Engineer: The target is a DUF3077 domain-containing protein, possibly just one domain of it: MFEKRSQPPSTFEVAATMAAIESLHGTLSMARALVVTGRAIDLAGLDREAARLCAAVACLPGDSGRALLDPLQTLTREVDLLTGCMPRP

The starting binder is a nanobody: EVQLVESGGGLVQAGGFLRLSCELRGSPFFLYTMAWFRQAPGKEREFVAGMGSSGFTAEFVKGRFTISRDNAKSTVYLQMSSLKPEDTAIYFCARGYLGYSVRREDEVAYWGRGTQVTVSS

In silico complex, binder last:
């Protein structure tokens, strides 16, 4: 199967959403590194950033969000790791 | 580590009521859609209800089951009423990946061990 799937405007939106996932993942990885070294960090707004990301995924047409499954799994793992380094909310 | 702790299952007569609870530990509860699936003997596991910002249910339980969440307790509840023998199954709590509604098994990141619900006629 050589042909790429025909993807209408959702291809651009999927790529933009993937970049946002990777950016948030990088931010969370840095935050976890700081928490592990004993630095105090303020996670205010993490819930808002995660909610924006969830909304972006929900706005993707049809099954196009399936392409984000692996990046979302990776992001989910990082959120869980960061939570494990912090006191319970 | 992420854990899902289910409770509330048991034996009940047809027409009866049960409330299932599932506590999410080790993860920020408010970020995730929580869901219940069930599996009767010899059948495939099927979606029952989900709870993101609002609750939603499978058609076959519409009007009989209600799902809710308490973010302060990191707990999702499944209130089951008008129970039928056909509702007999193991009920599994599920937590999704970020951004997913959790209506399908491949959207589930973590499963609970399940709690048995048995409805006698």
């Amino acid at each position: 199967m050589f042909e790429k799937r025909s993807q209408p405007p959702s291809t651009f939106e999927v790529a933009a959403t993937m970049a946002a996932i990777e950016s948030l993942h990088g931010t969370l990885s840095m935050a976890r590194a700081l928490v592990v070294t004993g630095r105090a960090i303020d996670l205010a707004g993490l819930d808002r950033e995660a909610a924006r990301l969830c909304a972006a995924v929900a706005c993707l047409p049809g099954d196009s969000g399936r392409a984000l499954l692996d990046p979302l799994q990776t992001l989910t793992r990082e959120v869980d790791l960061l939570t494990g380094c912090m006191p319970r909310p | 580590e992420v854990q899902l702790v289910e409770s509330g299952g048991g034996l009940v007569q047809a027409g009866g009521f049960l409330r299932l609870s599932c506590e999410l530990r080790g993860s920020p509860f408010f970020l995730y859609t929580m869901a219940w699936f069930r599996q009767a003997p010899g059948k495939e596991r099927e979606f029952v209800a989900g709870m993101g910002s609002s609750g939603f249910t499978a058609e076959f339980v519409k009007g009989r089951f209600t799902i809710s969440r308490d973010n302060a307790k990191s707990t999702v509840y499944l209130q089951m009423s008008s129970l039928k023998p056909e509702d007999t199954a193991i009920y599994f709590c599920a937590r999704g990946y970020l951004g997913y509604s959790v209506r399908r098994e491949d959207e589930v990141a973590y499963w609970g061990r399940g709690t048995q619900v048995t409805v006698s006629s």

Where does it sit?

Analyst: On a mostly helical surface between target Asp47 and Thr83. CDR3 covers the target's Leu69, Leu72, Leu75 and Thr76, while CDR1 reaches its Asp47, Val79 and Asp80. Numbering is sequential along each chain, with no antibody scheme. Every structure and binding verdict here comes from computation rather than measurement.

Engineer: What does L98P do in CDR3?

Analyst: The modelled interface improves greatly. Binder Leu98 lies against target Leu75, with a backbone hydrogen bond to Thr76; proline rests on Leu72 instead. Binder Leu31, Tyr97 and Tyr100 gain packing on target Val79, Leu72 and Gly65, respectively. Tyr97 loses its contact with target Thr76 and its hydrogen bond to Gln73, and Tyr32 its bond to target Asp80. Proline's ring may hold the loop in a shape that outweighs those losses. This mutant becomes the parent.

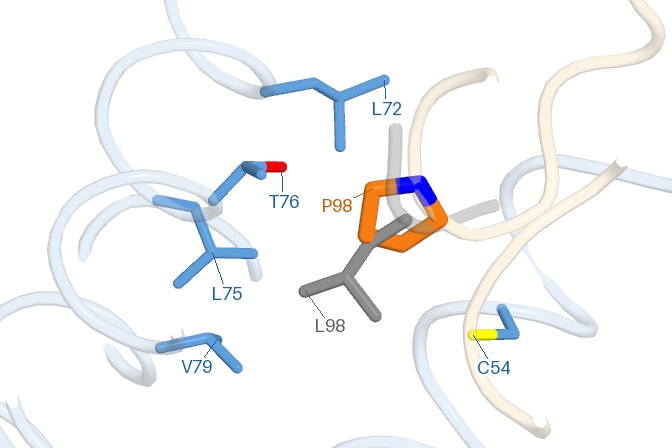
L98P near target Leu72, Leu75 and Thr76, with the old side chain gray, the new one orange and target residues blue. Only one of the repeated predictions is pictured each time, with dashes for its possible hydrogen bonds; the text goes by what most predictions agree on, which may be fewer bonds.

Engineer: And Y97L, next door?

Analyst: It is expected to reduce affinity sharply. Binder Tyr97 spreads across target Leu69, Leu72 and Gln73, whereas the leucine mutant has no reliable placement. That patch probably needs the broad ring.

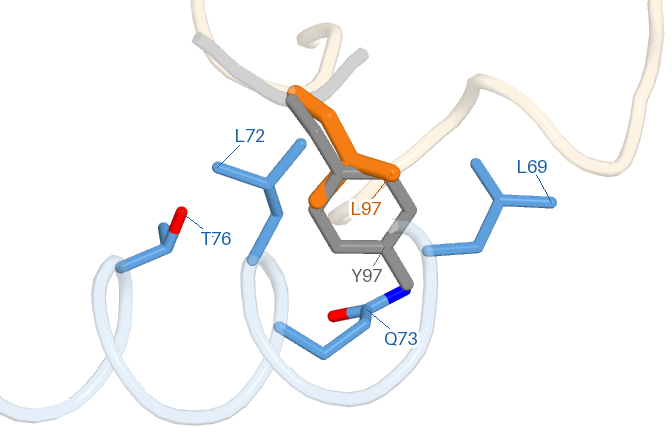
Y97L beside target Leu69, Leu72, Gln73 and Thr76.

Engineer: How does P98I compare with the parent?

Analyst: The modelled interface deteriorates badly. Isoleucine trades proline's contact with target Leu72 for Leu75, Thr76 and Val79, and restores the backbone hydrogen bond to Thr76. The contacts alone don't explain the drop, which suggests that loop shape matters more here.

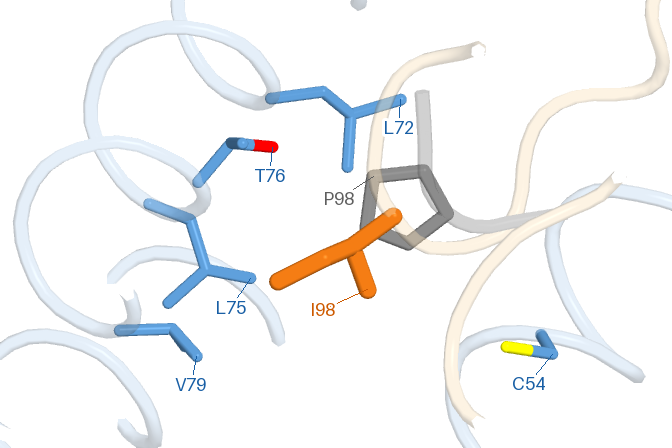
P98I among target Leu72, Leu75, Thr76 and Val79.

Engineer: What about F30G in CDR1?

Analyst: Predicted affinity falls steeply. Binder Phe30 leans on target Asp47, and glycine keeps no stable contact. Removing the ring gives up that surface and may also loosen the loop.

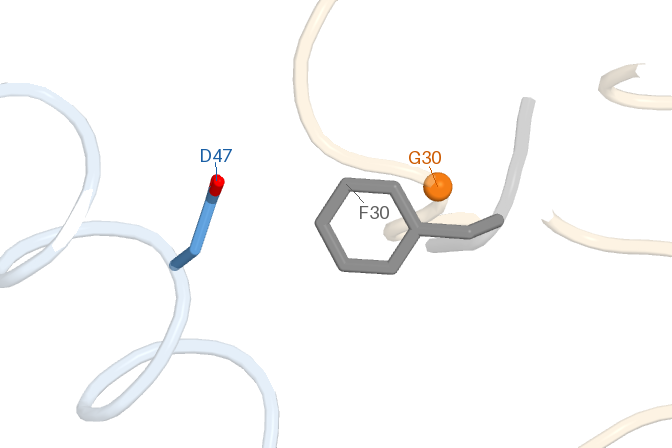
F30G next to target Asp47.

Engineer: What happens with R104K in CDR3?

Analyst: A large loss of affinity is expected. Binder Arg104 sits near the similarly charged target Arg66, and lysine keeps that charge, yet the mutant cannot be docked with confidence. Arginine's flat guanidinium group may offer something that lysine's amine cannot.

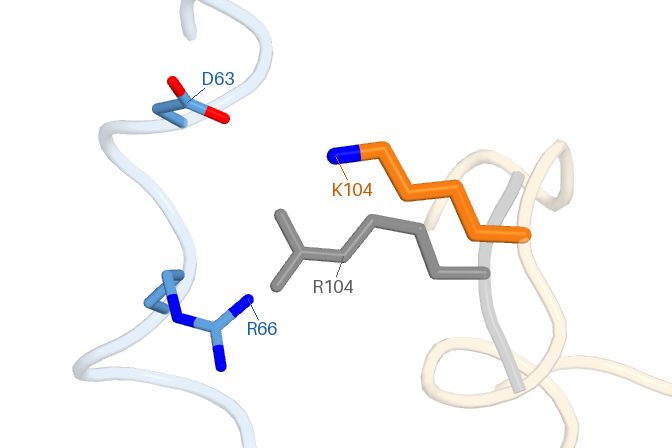
R104K with target Asp63 and Arg66.

Engineer: And P98A?

Analyst: The modelled interface deteriorates markedly. Where proline nestles against target Leu72, alanine only grazes it, along with Cys54, Val57 and Thr76. With both smaller and larger side chains trailing proline, its backbone constraint is the likely advantage.

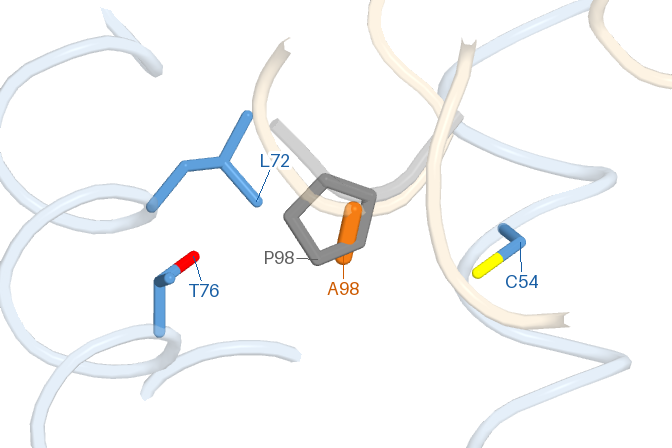
P98A near target Cys54, Leu72 and Thr76.

Engineer: How does Y32V fare in CDR1?

Analyst: This swap is expected to reduce affinity severely. Binder Tyr32 rests on target Thr76, and with valine no trustworthy pose emerges. A short, branched side chain may be unable to fill the ring's space.

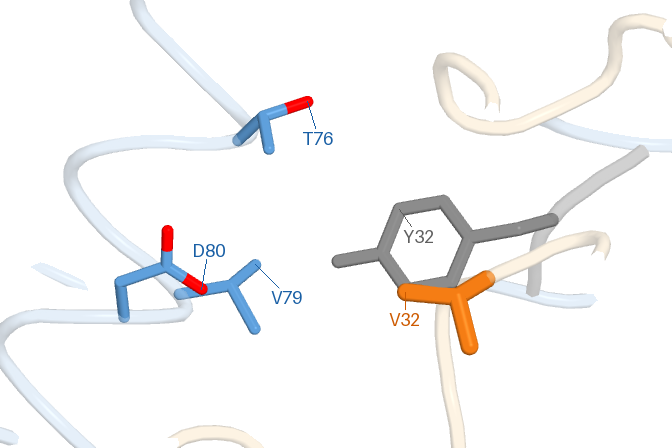
Y32V facing target Thr76, Val79 and Asp80.

Engineer: What does R104Y give?

Analyst: A large deterioration of the modelled interface. Tyrosine removes the positive charge beside target Arg66, but the binder's position becomes uncertain. Since lysine also fares poorly, neither keeping nor removing the charge seems to substitute for arginine itself.

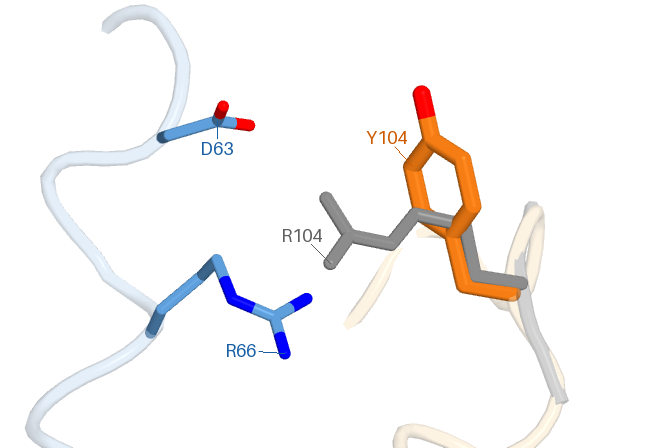
R104Y, laid onto the parent's pose, near target Asp63 and Arg66.

Engineer: And S27W in CDR1?

Analyst: Expected affinity is essentially unchanged. Binder Ser27 hydrogen-bonds to target Asp80; tryptophan bonds to Asp47 instead and, through the backbone, to Thr83. Binder Tyr110 gains a hydrogen bond to target Asp80, while framework Val2 loses contact with it. The gains and losses appear to cancel, and the parent stays.

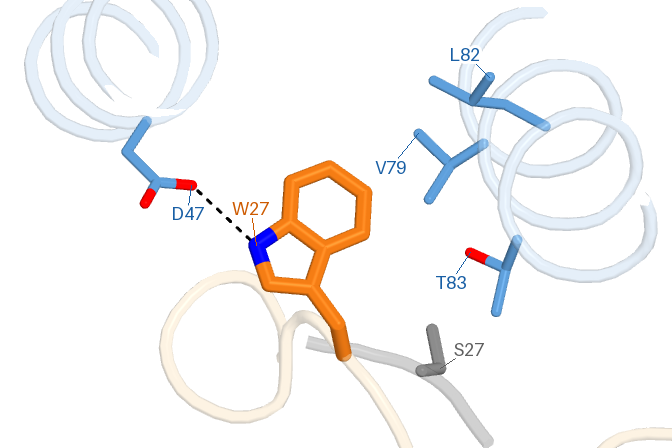
S27W, with the parent laid onto the new pose, near target Asp47, Val79, Leu82 and Thr83.

Engineer: What about Y32Q?

Analyst: The modelled interface deteriorates sharply. The binder loses the ring lying on target Thr76, and no dependable arrangement is found. Glutamine is longer than valine and can hydrogen-bond, but neither offers the flat aromatic face this spot seems to favor.

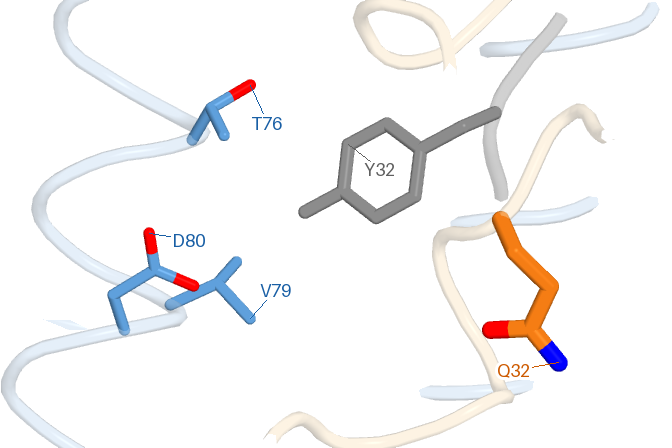
Y32Q beside target Thr76, Val79 and Asp80.

Engineer: How does G99L do in CDR3?

Analyst: It is expected to reduce affinity drastically. Binder Gly99 just brushes target Cys54, Val57 and Ala58, and the leucine mutant has no convincing pose. There may be no room for a side chain, or the loop may need glycine's backbone freedom.

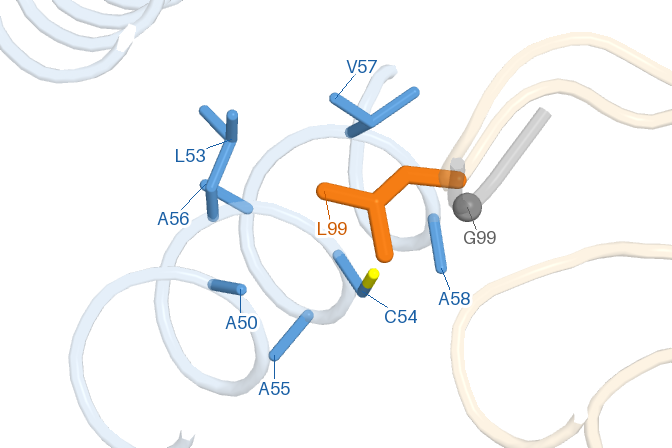
G99L, laid onto the parent's pose, against target Cys54, Val57 and Ala58.

Engineer: And L31I in CDR1?

Analyst: Predicted affinity drops heavily. Binder Leu31 fits against target Ala50, Cys54 and Val79, while isoleucine leaves the complex poorly defined. The two are equally large, so branching closer to the backbone presumably spoils the fit.

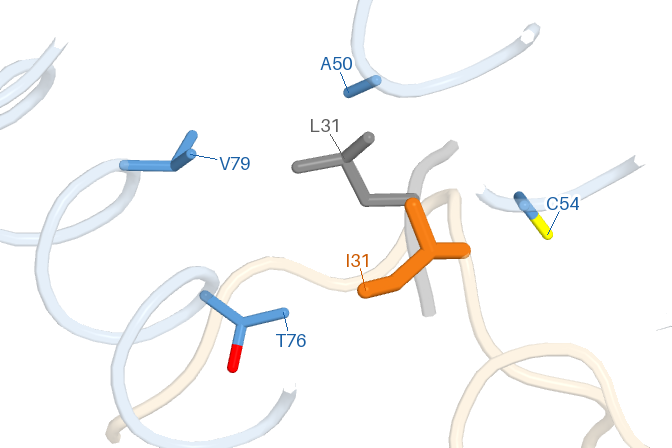
L31I among target Ala50, Cys54 and Val79.

Engineer: What does Y100L do in CDR3?

Analyst: It is expected to enhance affinity. Binder Tyr100 touches target Val57, Gly65, Arg66, Leu69 and Leu72. Leucine keeps all but Arg66, which binder Arg104 now packs against. A compact aliphatic side chain plausibly suits this largely nonpolar hollow and leaves the arginines room to meet. This mutant is the new parent.

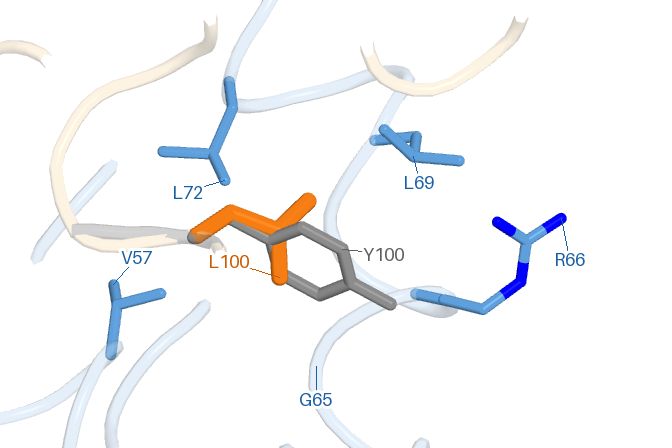
Y100L surrounded by target Val57, Gly65, Arg66, Leu69 and Leu72.

Engineer: And Y32F?

Analyst: The modelled interface improves. Phenylalanine stays on target Thr76, binder Tyr97 regains contact with that threonine, and binder Pro28 settles against target Thr83. The ring that valine and glutamine lack is retained. Tyrosine's hydrogen bond to target Asp80 disappears with L98P, so its hydroxyl is probably dispensable by now. The swap is carried into the parent.

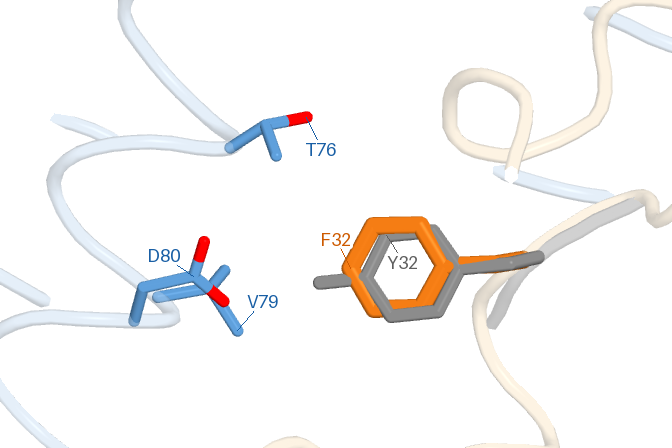
Y32F near target Thr76, Val79 and Asp80.

Engineer: What comes of R95Y in CDR3?

Analyst: A large reduction in affinity is expected. Binder Arg95 forms a salt bridge with target Asp80, whereas tyrosine makes no lasting contact. Binder Val2 and Ser27 also let go of Asp80, and Pro28 leaves target Val79. New packing by binder Phe29 on target Asp47 and Val79, and by Phe32 on Cys54, does not compensate. The charge pair seems to anchor this end.

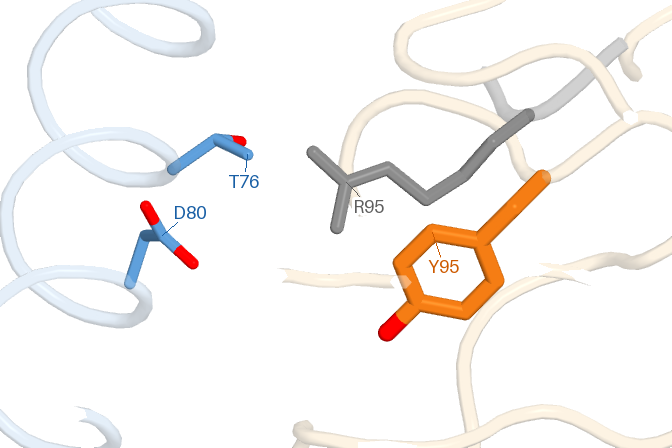
R95Y opposite target Thr76 and Asp80.

Engineer: And S27K?

Analyst: The modelled interface deteriorates greatly. Lysine's charge might seem to suit target Asp80, but it only skims that residue, losing serine's hydrogen bond, and binder Val2 loses its contact there too. Tryptophan is tolerated, so size alone is an unlikely cause; lysine apparently finds no replacement bonds.

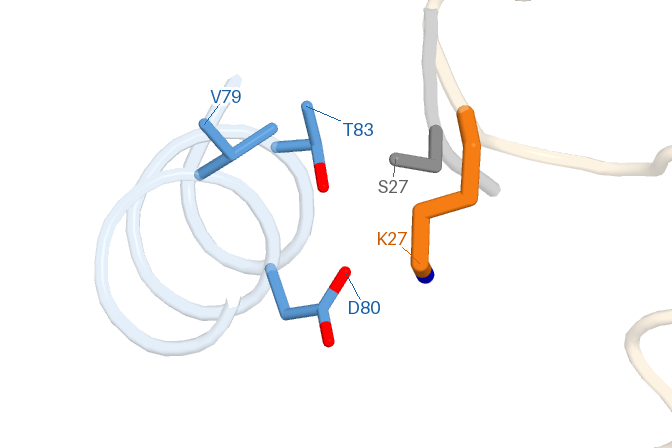
S27K near target Val79, Asp80 and Thr83.

Engineer: Which design is best overall?

Analyst: Y32F+L98P+Y100L, whose modelled interface is confident and greatly improved over the start. Its sequence is: EVQLVESGGGLVQAGGFLRLSCELRGSPFFLFTMAWFRQAPGKEREFVAGMGSSGFTAEFVKGRFTISRDNAKSTVYLQMSSLKPEDTAIYFCARGYPGLSVRREDEVAYWGRGTQVTVSS

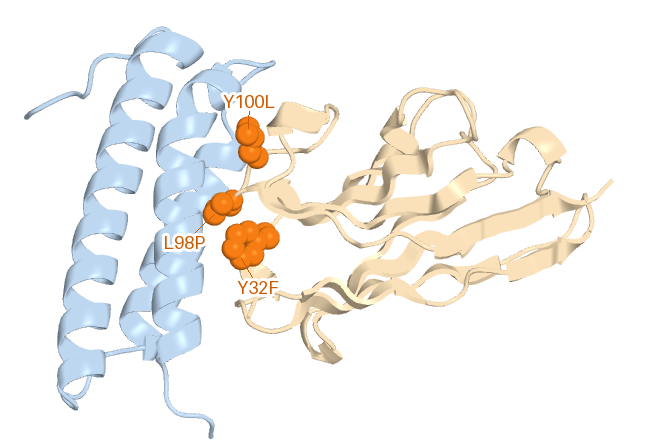
The final complex, with the target pale blue, the binder pale orange and side chains that differ from the start as orange spheres.

Engineer: So what does this target want from a binder?

Analyst: The predictions favor a closely fitted nonpolar center. On the binder, that means Pro98 against target Leu72, Leu100 between Val57 and Leu69, and Leu31 against Ala50, Cys54 and Val79. Aromatic rings suit binder positions 30, 32 and 97, facing target Asp47, Thr76 and the Leu69–Gln73 stretch, with phenylalanine preferred at 32.

Charge pairs flank that center. Binder Arg95 meets target Asp80, supported by a hydrogen bond from Ser27. In the final model, binder Arg104 forms a salt bridge with target Asp63, which may offset its closeness to Arg66, while binder Asp106 and Glu107 pair with Arg66.

The predictions argue against removing those rings, replacing Pro98 or either arginine, adding bulk at Gly99 or putting lysine at 27. Even swaps as conservative as L31I and R104K are expected to cost much affinity.